# Substitutions in an antibody Fv directed at a phage tail assembly protein

The target is a phage tail assembly protein from Sphingomonadaceae, possibly a single domain of it. The site is largely helical, with a few neighbouring loop residues. All structures and binding outcomes here are computed, and none is measured at the bench.

Target sequence: MELNDQMPSVDDLPEEMVITFRKLLTLGEISYDQIVLREPTALQVTQWDKLSGVEADIVAVSIVSGIPKPAVEKLPIRDLIKASRFIASFLG

Starting Fv, the first working design: VH: QVQLVESGGGLVQPGGSLRLSCAASGLTISSYYMNWVRQAPGKGLEWVSVINFHGFIEYADSVKGRFTISRHNSKNTLYLEMNSLRPEDTAVYYCARDEGFDKNGMDVWGQGTTVTVSS VL: DIQLTQSPSSLSASVGDRVTITCQASQDILINLNWYQQKPGKAPKLLIYDADSLETGVPSRFSASGSGTDFTFTISSLQPEDIATYYCQHGVSLSRLRSTFGGGTKVEIK

Backbone model:
């Protein structure tokens, strides 16, 4: 079927997302120029599934990316939102 | 070019059933958040249901348990199966695409199909 | 669930007037708020997404701002073709696939 051959298919959907920051995120002596996100595990989801509002976004991005929460809290909101929407795409 | 076309609306008695279809062309519905949104006569927009590209589904509380959203990927068609219909389900039903990442808004809409539930 | 309260529910203004519509969310939704225009008998049309981003092809007289719970939509100079009902809408977020529309604001010309 022609329409089912059109992408994005499951194969074109990213298994990981890389968000490159306009400015370095710095926490102490460690700097981050990007974050990498992958599909969360069930165990990871349990760490934020009872939180609400922006706290859920911050914690989910921290857990899935491995970046410490205080660094994620410094993200510009549009970067945080882009990251959290990627994670959200796997949840129901 | 990019188009959504709803069909399957009609007149039905309370307690009846209908299945709405939304045929897509120029876009692959399995790649997006696909929504049903309804509008009762003279009223505002009401979100009804969504299915995303991973197959996750949600419903408005007002329709949960009575409506079932689904899609057929090879037909590139979205469905809304409506059971146990009530007069308050009378509305124009739209399907709408939401990309859900860099843009989080319903940017493609169909023309709507009308469902009338009355005795 | 998130409730969106639009104000006013209706307004009348003259061609050339600045029109302002507000949308208040019952909880912090960051920038996950969109604005739609709906003309009578037509499907809604997306004007603004992610609080302040203008959709392609939308005239620059339309703008919006806000984050968190308080959002504002502005038509800088009302035109006859802007007669419509305008809706705010909460988009997809991490903890919610559920979407919500505001009650709408009907804009008329005096």
């Amino acid at each position: 079927m022609e329409l089912n051959d059109q992408m994005p298919s499951v194969d074109d959907l990213p298994e990981e997302m890389v968000i490159t920051f306009r400015k370095l995120l710095t926490l102490g002596e460690i700097s981050y120029d990007q974050i990498v996100l992958r599909e969360p595990t069930a165990l990871q989801v349990t760490q934020w599934d009872k939180l609400s509002g922006v706290e859920a976004d911050i914690v989910a991005v921290s857990i899935v990316s491995g970046i410490p929460k205080p660094a994620v809290e410094k993200l510009p909101i549009r970067d945080l939102i882009k990251a959290s929407r990627f994670i959200a795409s796997f949840l129901g | 070019q990019v188009q959504l076309v709803e069909s399957g609306g009609g007149l039905v008695q309370p307690g009846g059933s209908l299945r709405l279809s939304c045929a897509a062309s120029g876009l692959t519905i399995s790649s997006y958040y696909m929504n049903w949104v309804r509008q009762a006569p003279g009223k505002g927009l009401e979100w009804v249901s969504v299915i995303n590209f991973h197959g996750f589904i949600e419903y408005a509380d007002s329709v949960k348990g009575r409506f079932t959203i689904s899609r057929h990927n090879s037909k590139n068609t979205l469905y809304l199966e409506m059971n146990s219909l009530r007069p308050e389900d009378t509305a124009v039903y739209y399907c709408a695409r939401d990309e859900g990442f860099d843009k989080n808004g319903m940017d493609v809409w169909g023309q709507g199909t009308t469902v009338t539930v009355s005795s | 669930d998130i409730q969106l309260t639009q104000s006013p529910s209706s307004l009348s203004a003259s061609v050339g007037d600045r029109v302002t519509i507000t949308c208040q969310a019952s909880q912090d939704i960051l920038i996950n708020l969109n604005w739609y225009q709906q003309k009578p008998g037509k499907a809604p049309k997306l004007l603004i997404y992610d609080a302040d981003s203008l959709e392609t092809g939308v005239p620059s007289r339309f703008s919006a701002s806000g984050s968190g719970t308080d959002f504002t939509f502005t038509i800088s100079s009302l035109q006859p073709e802007d007669i419509a009902t305008y809706y705010c809408q909460h988009g997809v977020s991490l903890s919610r696939l559920r979407s919500t529309f505001g009650g709408g604001t009907k804009v008329e010309i005096k």

Numbering runs sequentially along each chain, without an antibody scheme. Binder residues are labelled VH or VL, and unlabelled residues are the target's.

## Step 1: VH p.Phe101Leu, VL p.Asp50Lys, VL p.Leu94Thr

VH Phe101 rests on Arg85, Phe86 and Ser89, and its backbone hydrogen-bonds to Arg85. VL Asp50 forms a salt bridge with Arg85, while VL Leu94 contacts Ala56, Asp57, Ser84, Ile87 and Ala88.

The variant ranks far lower and is dropped. Its placement is unreliable, but lysine facing an arginine and a more polar residue in a mostly hydrophobic patch are both plausible costs.

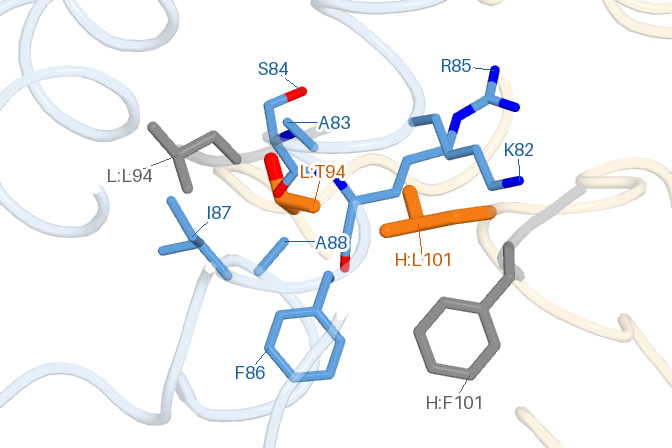
VL p.Leu94Thr and VH p.Phe101Leu, overlaid on the earlier pose near Ser84 to Ala88, with old side chains gray, new ones orange and target residues blue. Only one of the repeated predictions is pictured each time, with dashes for its possible hydrogen bonds; the description keeps to bonds found in a majority of the models.

## Step 2: VH p.Tyr33Arg, VL p.Asp52Leu

VH Tyr33 grazes Ala88 and Ser89, and VL Asp52 pairs with Arg78.

The predicted effect is negative, so the working design stands. Neither replacement holds a contact, and VL Ile31 loses Arg78 too. Leucine cannot balance that arginine's charge, which may explain the loss.

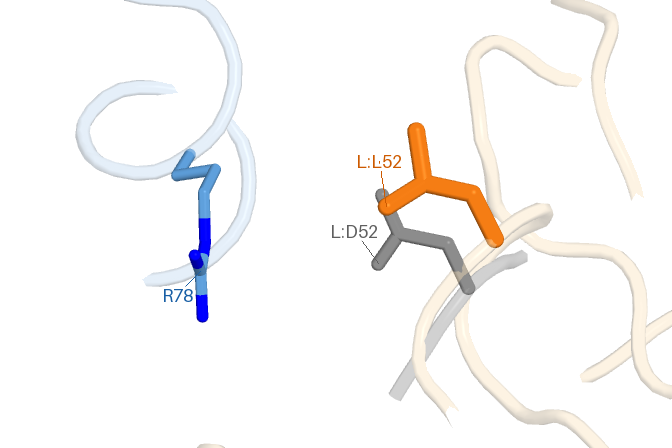
VL p.Asp52Leu beside Arg78.

## Step 3: VL p.Ile31Phe, VL p.Asp52Gln

VL Ile31 lies against Arg78 and Ile81, and VL Asp52 supplies the salt bridge to Arg78.

This pair is predicted to bind worse and is set aside. The pose is uncertain, though glutamine lacks the negative charge and the phenyl ring may fit the helix poorly.

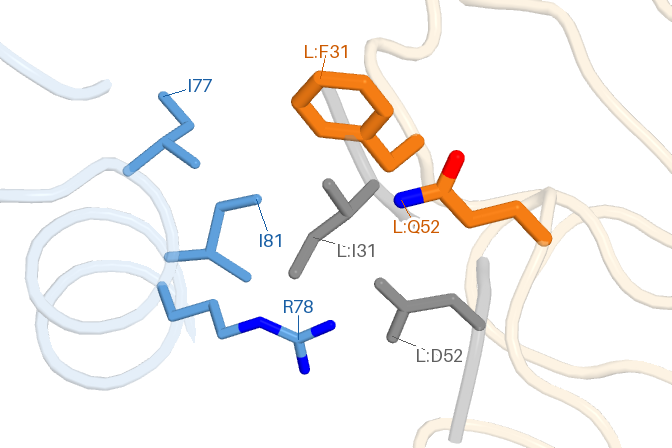
VL p.Ile31Phe and VL p.Asp52Gln near Ile77, Arg78 and Ile81.

## Step 4: VL p.Asp50His, VL p.Leu97Gly

VL Asp50 pairs with Arg85, and VL Leu97 brushes Leu91 and Gly92.

The design ranks lower and is not kept. The histidine only skims Arg78 and Ile81, and the glycine makes no lasting contact. Arg85 loses its hydrogen bonds to VL Asn32 and VH Phe101, engaging VH Asp98 and the VH Gly100 backbone instead. These new partners apparently do not make up for the losses.

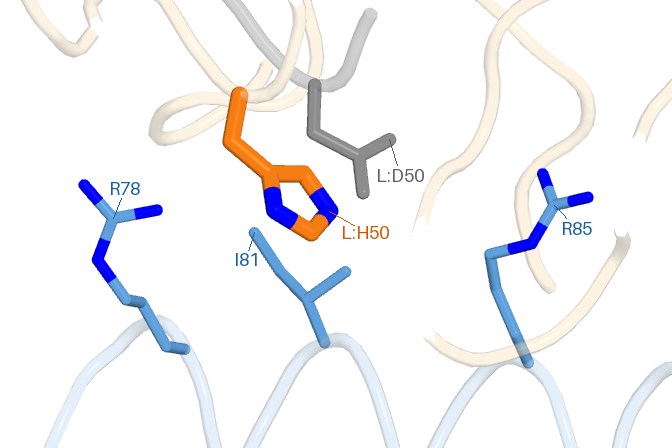
VL p.Asp50His with Arg78, Ile81 and Arg85.

## Step 5: VH p.Thr28Ser, VH p.Ser31Ile, VL p.Asn32Val

Neither VH residue touches the target consistently, while VL Asn32 hydrogen-bonds to Arg85.

The predicted effect is neutral, and the working design stays. In a shifted pose, VH Ser28 meets Met7 and hydrogen-bonds to the Pro8 backbone, VH Ile31 covers Pro8, Ser9 and Leu13, and VL Val32 reaches Ile81. Arg85 trades its salt bridge with VL Asp50 for one with VH Asp98. Gains and losses seem to cancel.

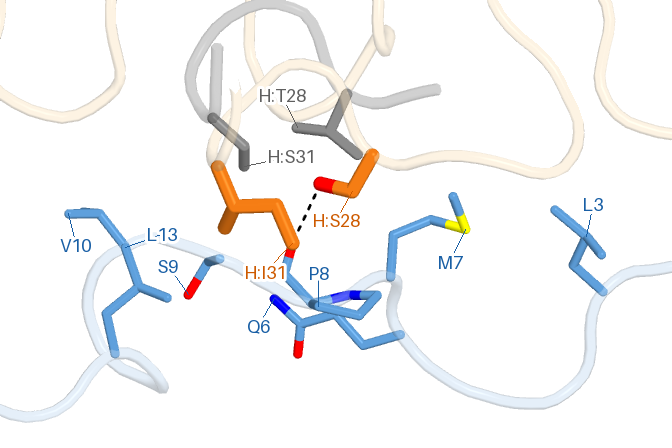
VH p.Ser31Ile and VH p.Thr28Ser near Met7, Pro8, Ser9 and Leu13.

## Step 6: VH p.Phe101Val, VL p.Asp50Trp

Both original residues engage Arg85, and VH Phe101 also covers Phe86 and Ser89.

Predicted binding is much worse, and the pair is discarded. No dependable pose emerges. Swapping the arginine's acidic partner for a bulky ring is a likely cost, although the shorter valine could contribute.

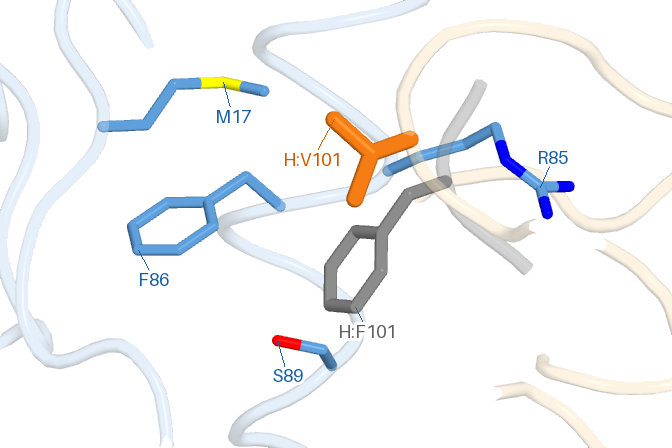
VH p.Phe101Val near Met17, Arg85, Phe86 and Ser89.

## Step 7: VH p.Thr28Leu, VL p.Leu97Asn

VH Thr28 has no persistent contact, and VL Leu97 only just reaches Leu91 and Gly92.

The variant ranks about level with the working design, which is retained. Neither new side chain settles on the target, suggesting that both positions are peripheral.

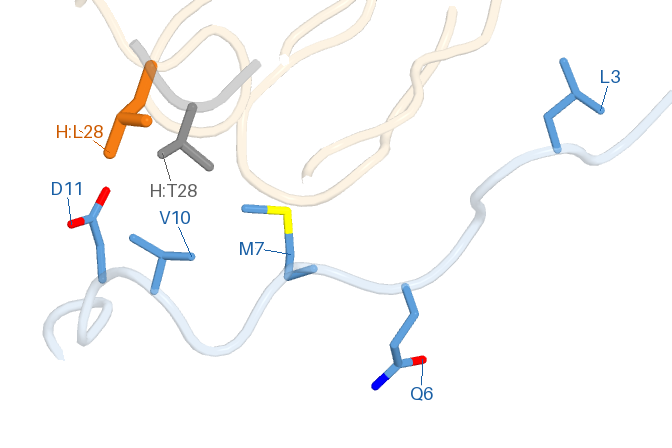
VH p.Thr28Leu near Leu3, Gln6 and Met7.

## Step 8: VH p.Thr28Val, VH p.Phe53His, VL p.Leu94Trp

VH Thr28 is largely free, VH Phe53 lies on Leu13 and Ser89, and VL Leu94 occupies the patch around Ala56 and Ile87.

The combination ranks lower and is dropped. Its contacts cannot be read with confidence, but tryptophan may be too large for the patch, and histidine is a more polar neighbour for Leu13.

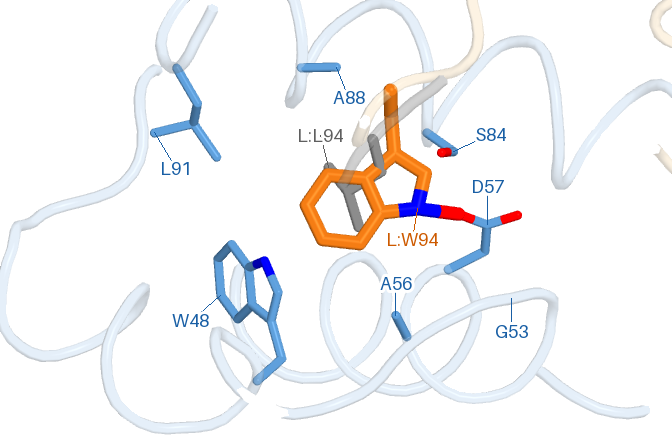
VL p.Leu94Trp among Trp48, Ala56, Asp57, Ser84 and Ala88.

## Step 9: VH p.Ser31Lys, VL p.Val92Pro, VL p.Leu97Phe

Of the three original residues, only VL Leu97 reaches the target, lightly, at Leu91 and Gly92.

The predicted effect is negative, and nothing carries forward. The pose moves and VL Phe97 leans on Leu91, while the other replacements make no stable contact. These contacts do not explain the decline.

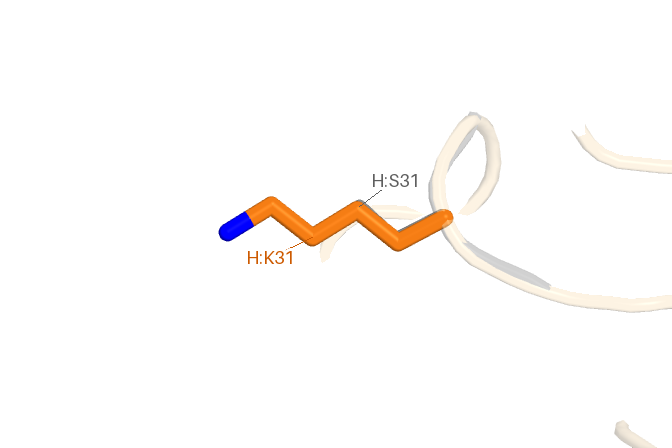
VH p.Ser31Lys, with the old binder overlaid on the new pose and no target residue close enough to draw.

## Step 10: VH p.Phe56Tyr, VH p.Asn104Arg, VL p.Leu94Phe

VH Phe56 covers Phe90, Leu91 and Gly92, VH Asn104 touches Arg85, and VL Leu94 spans Ala56, Asp57, Ser84, Ile87 and Ala88.

This variant is predicted to bind worse, leaving the working design unchanged. VH Tyr56 adds Ser89 and a hydrogen bond to the Phe90 backbone, but VL Phe94 keeps only Ala56, and VH Arg104 sits against the like-charged Arg85. Lost packing or repulsion could outweigh the new bond.

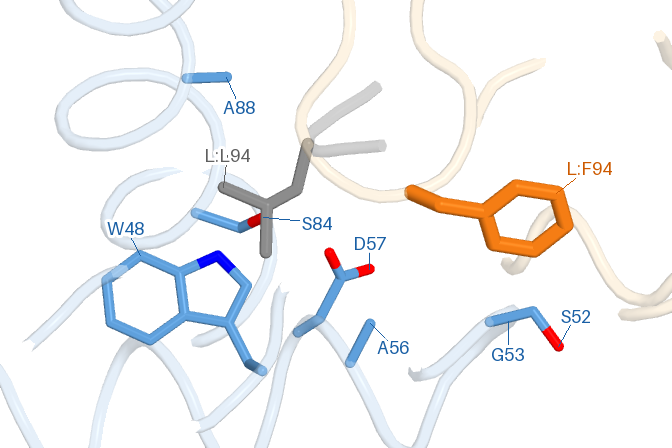
VL p.Leu94Phe near Trp48, Ala56, Ser84 and Ala88.

## Step 11: VH p.Ser31Tyr, VH p.Asn52Ser

VH Ser31 has no regular partner, whereas VH Asn52 hydrogen-bonds to the Ser89 backbone.

The pair ranks lower and is set aside. The modelled complex is uncertain. Serine may be too short to keep that bond, though the tyrosine's share is unknown.

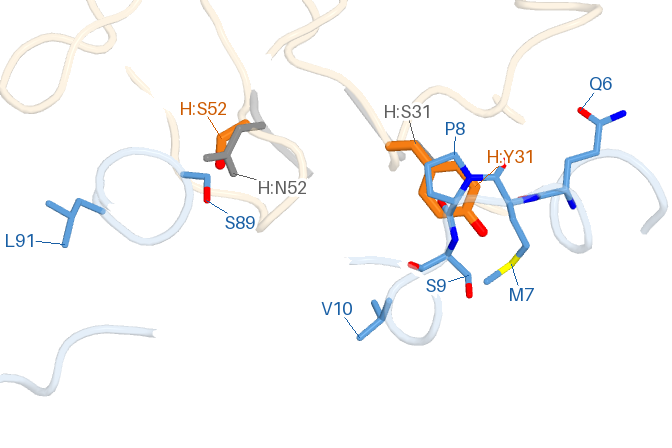
VH p.Ser31Tyr and VH p.Asn52Ser, overlaid on the earlier pose near Pro8, Ser9 and Ser89.

## Step 12: VH p.Gly100Gln, VL p.Leu30Val, VL p.Leu94Lys

VH Gly100 grazes Arg85, VL Leu30 contacts Val54, Ile77 and Ile81, and VL Leu94 sits by Ala56, Ile87 and Ala88.

The predicted effect is strongly negative, and the variant is dropped without yielding a trustworthy pose. Burying a lysine among nonpolar residues is probably costly, and valine may fall short of its hydrophobic partners.

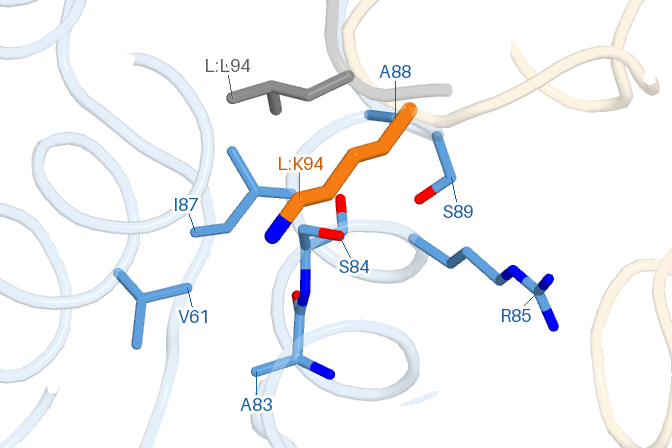
VL p.Leu94Lys, overlaid on the earlier pose near Ser84, Ile87 and Ala88.

## Step 13: VH p.Gly100Val, VH p.Lys103Gly, VL p.Leu94Ile

VH Gly100 skims Arg85, VH Lys103 has no steady partner, and VL Leu94 contacts Ala56, Asp57, Ser84, Ile87 and Ala88.

This variant ranks higher and becomes the working design. The pose shifts, and VH Val100 presses against Arg85. VL Ile94 exchanges Asp57 for Ala60 and adds a backbone hydrogen bond to Ser84. VH Gly103 makes no stable contact, and VH Phe101 loses its bond to Arg85. Closer aliphatic packing and one less positive charge may both help, but the three effects cannot be separated.

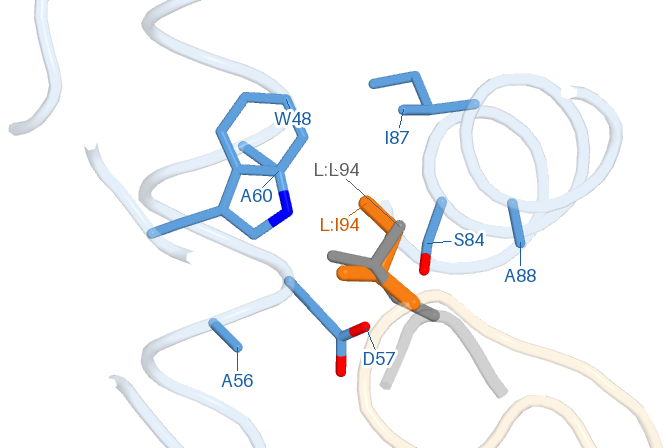
VL p.Leu94Ile among Trp48, Ala56, Ala60, Ser84, Ile87 and Ala88.

## Step 14: VH p.Glu58His, VH p.Phe101Ile

In the current pose, VH Glu58 has no lasting contact, and VH Phe101 rests on Met17 and Phe86.

The pair is predicted to bind better, and both substitutions join the working design. VH His58 hydrogen-bonds to the Leu91 backbone and touches Gly92. VH Ile101 keeps Met17 and Phe86 and adds Lys82 and Arg85. Either could account for the gain. Since isoleucine is accommodated here, the losses in steps 1 and 6 may owe more to their accompanying substitutions than to losing the ring.

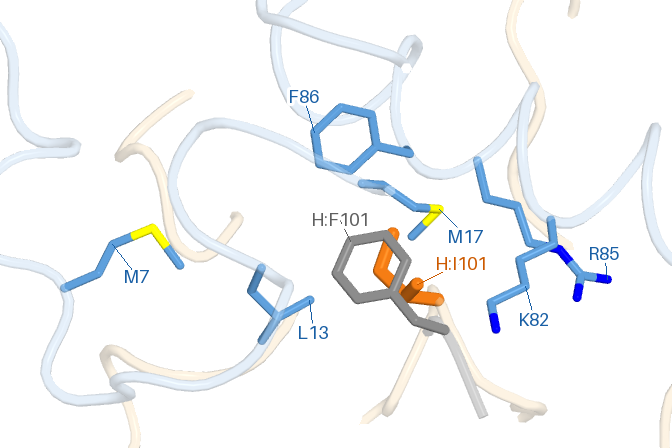
VH p.Phe101Ile against Met17, Lys82, Arg85 and Phe86.

## Step 15: VH p.Asp102Glu, VL p.Ile31Tyr

VH Asp102 forms a salt bridge with Lys82, and VL Ile31 now spans Ile77, Arg78 and Ile81.

The variant ranks far lower and is not adopted. VH Glu102 hardly reaches Lys82, and VL Tyr31 retains only Ile77. Glutamate keeps the charge, but its extra length probably spoils the geometry, and the ring seems a poor match for the helix.

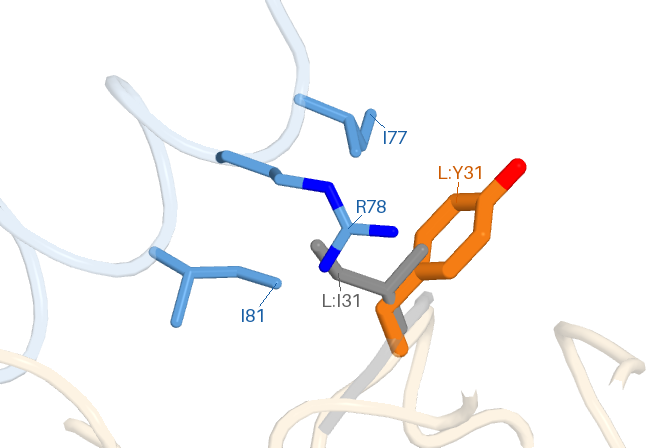
VL p.Ile31Tyr beside Ile77, Arg78 and Ile81.

## The final design

The best design comes from step 14 and ranks far higher than the start, with a confidently modelled interface. It carries VH p.Glu58His, p.Gly100Val, p.Phe101Ile and p.Lys103Gly, plus VL p.Leu94Ile.

Final Fv: VH: QVQLVESGGGLVQPGGSLRLSCAASGLTISSYYMNWVRQAPGKGLEWVSVINFHGFIHYADSVKGRFTISRHNSKNTLYLEMNSLRPEDTAVYYCARDEVIDGNGMDVWGQGTTVTVSS VL: DIQLTQSPSSLSASVGDRVTITCQASQDILINLNWYQQKPGKAPKLLIYDADSLETGVPSRFSASGSGTDFTFTISSLQPEDIATYYCQHGVSISRLRSTFGGGTKVEIK

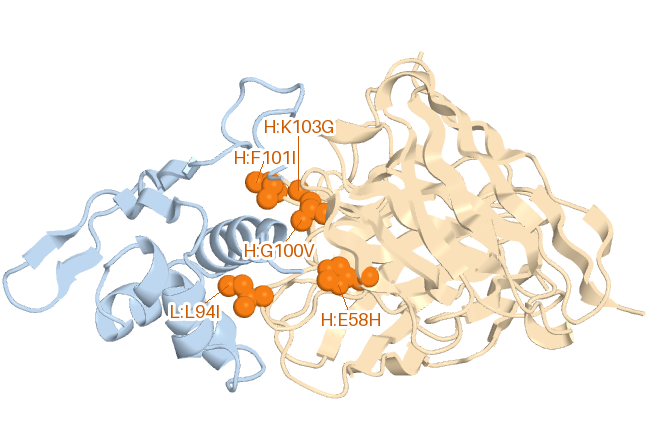
The final complex, with the target pale blue, the binder pale orange and side chains that differ from the start as orange spheres.

## What the predictions favor against this target

Every variant combines substitutions, so these preferences are inferences. The predictions favor acidic partners for the basic helix: VL Asp52 for Arg78, VH Asp102 for Lys82, and VL Asp50, supported by VL Asn32, for Arg85.

They also favor branched aliphatic side chains. VL Ile94 fills the patch formed by Trp48, Ala56, Ala60, Ile87 and Ala88. VL Leu30 and VL Ile31 cover Ile77 and Ile81, while VH Val100 and VH Ile101 lie on Arg85, the latter also reaching Met17 and Phe86.

At the target's C-terminal end, VH Asn52, VH His54 and VH His58 provide hydrogen bonds to the backbone, with aromatic packing from VH Phe53 and VH Phe56.

The predictions argue against aromatic rings at VL 31 or VL 94, polar or charged residues at VL 94, new positive charge beside Arg85, and removing or lengthening the three aspartates.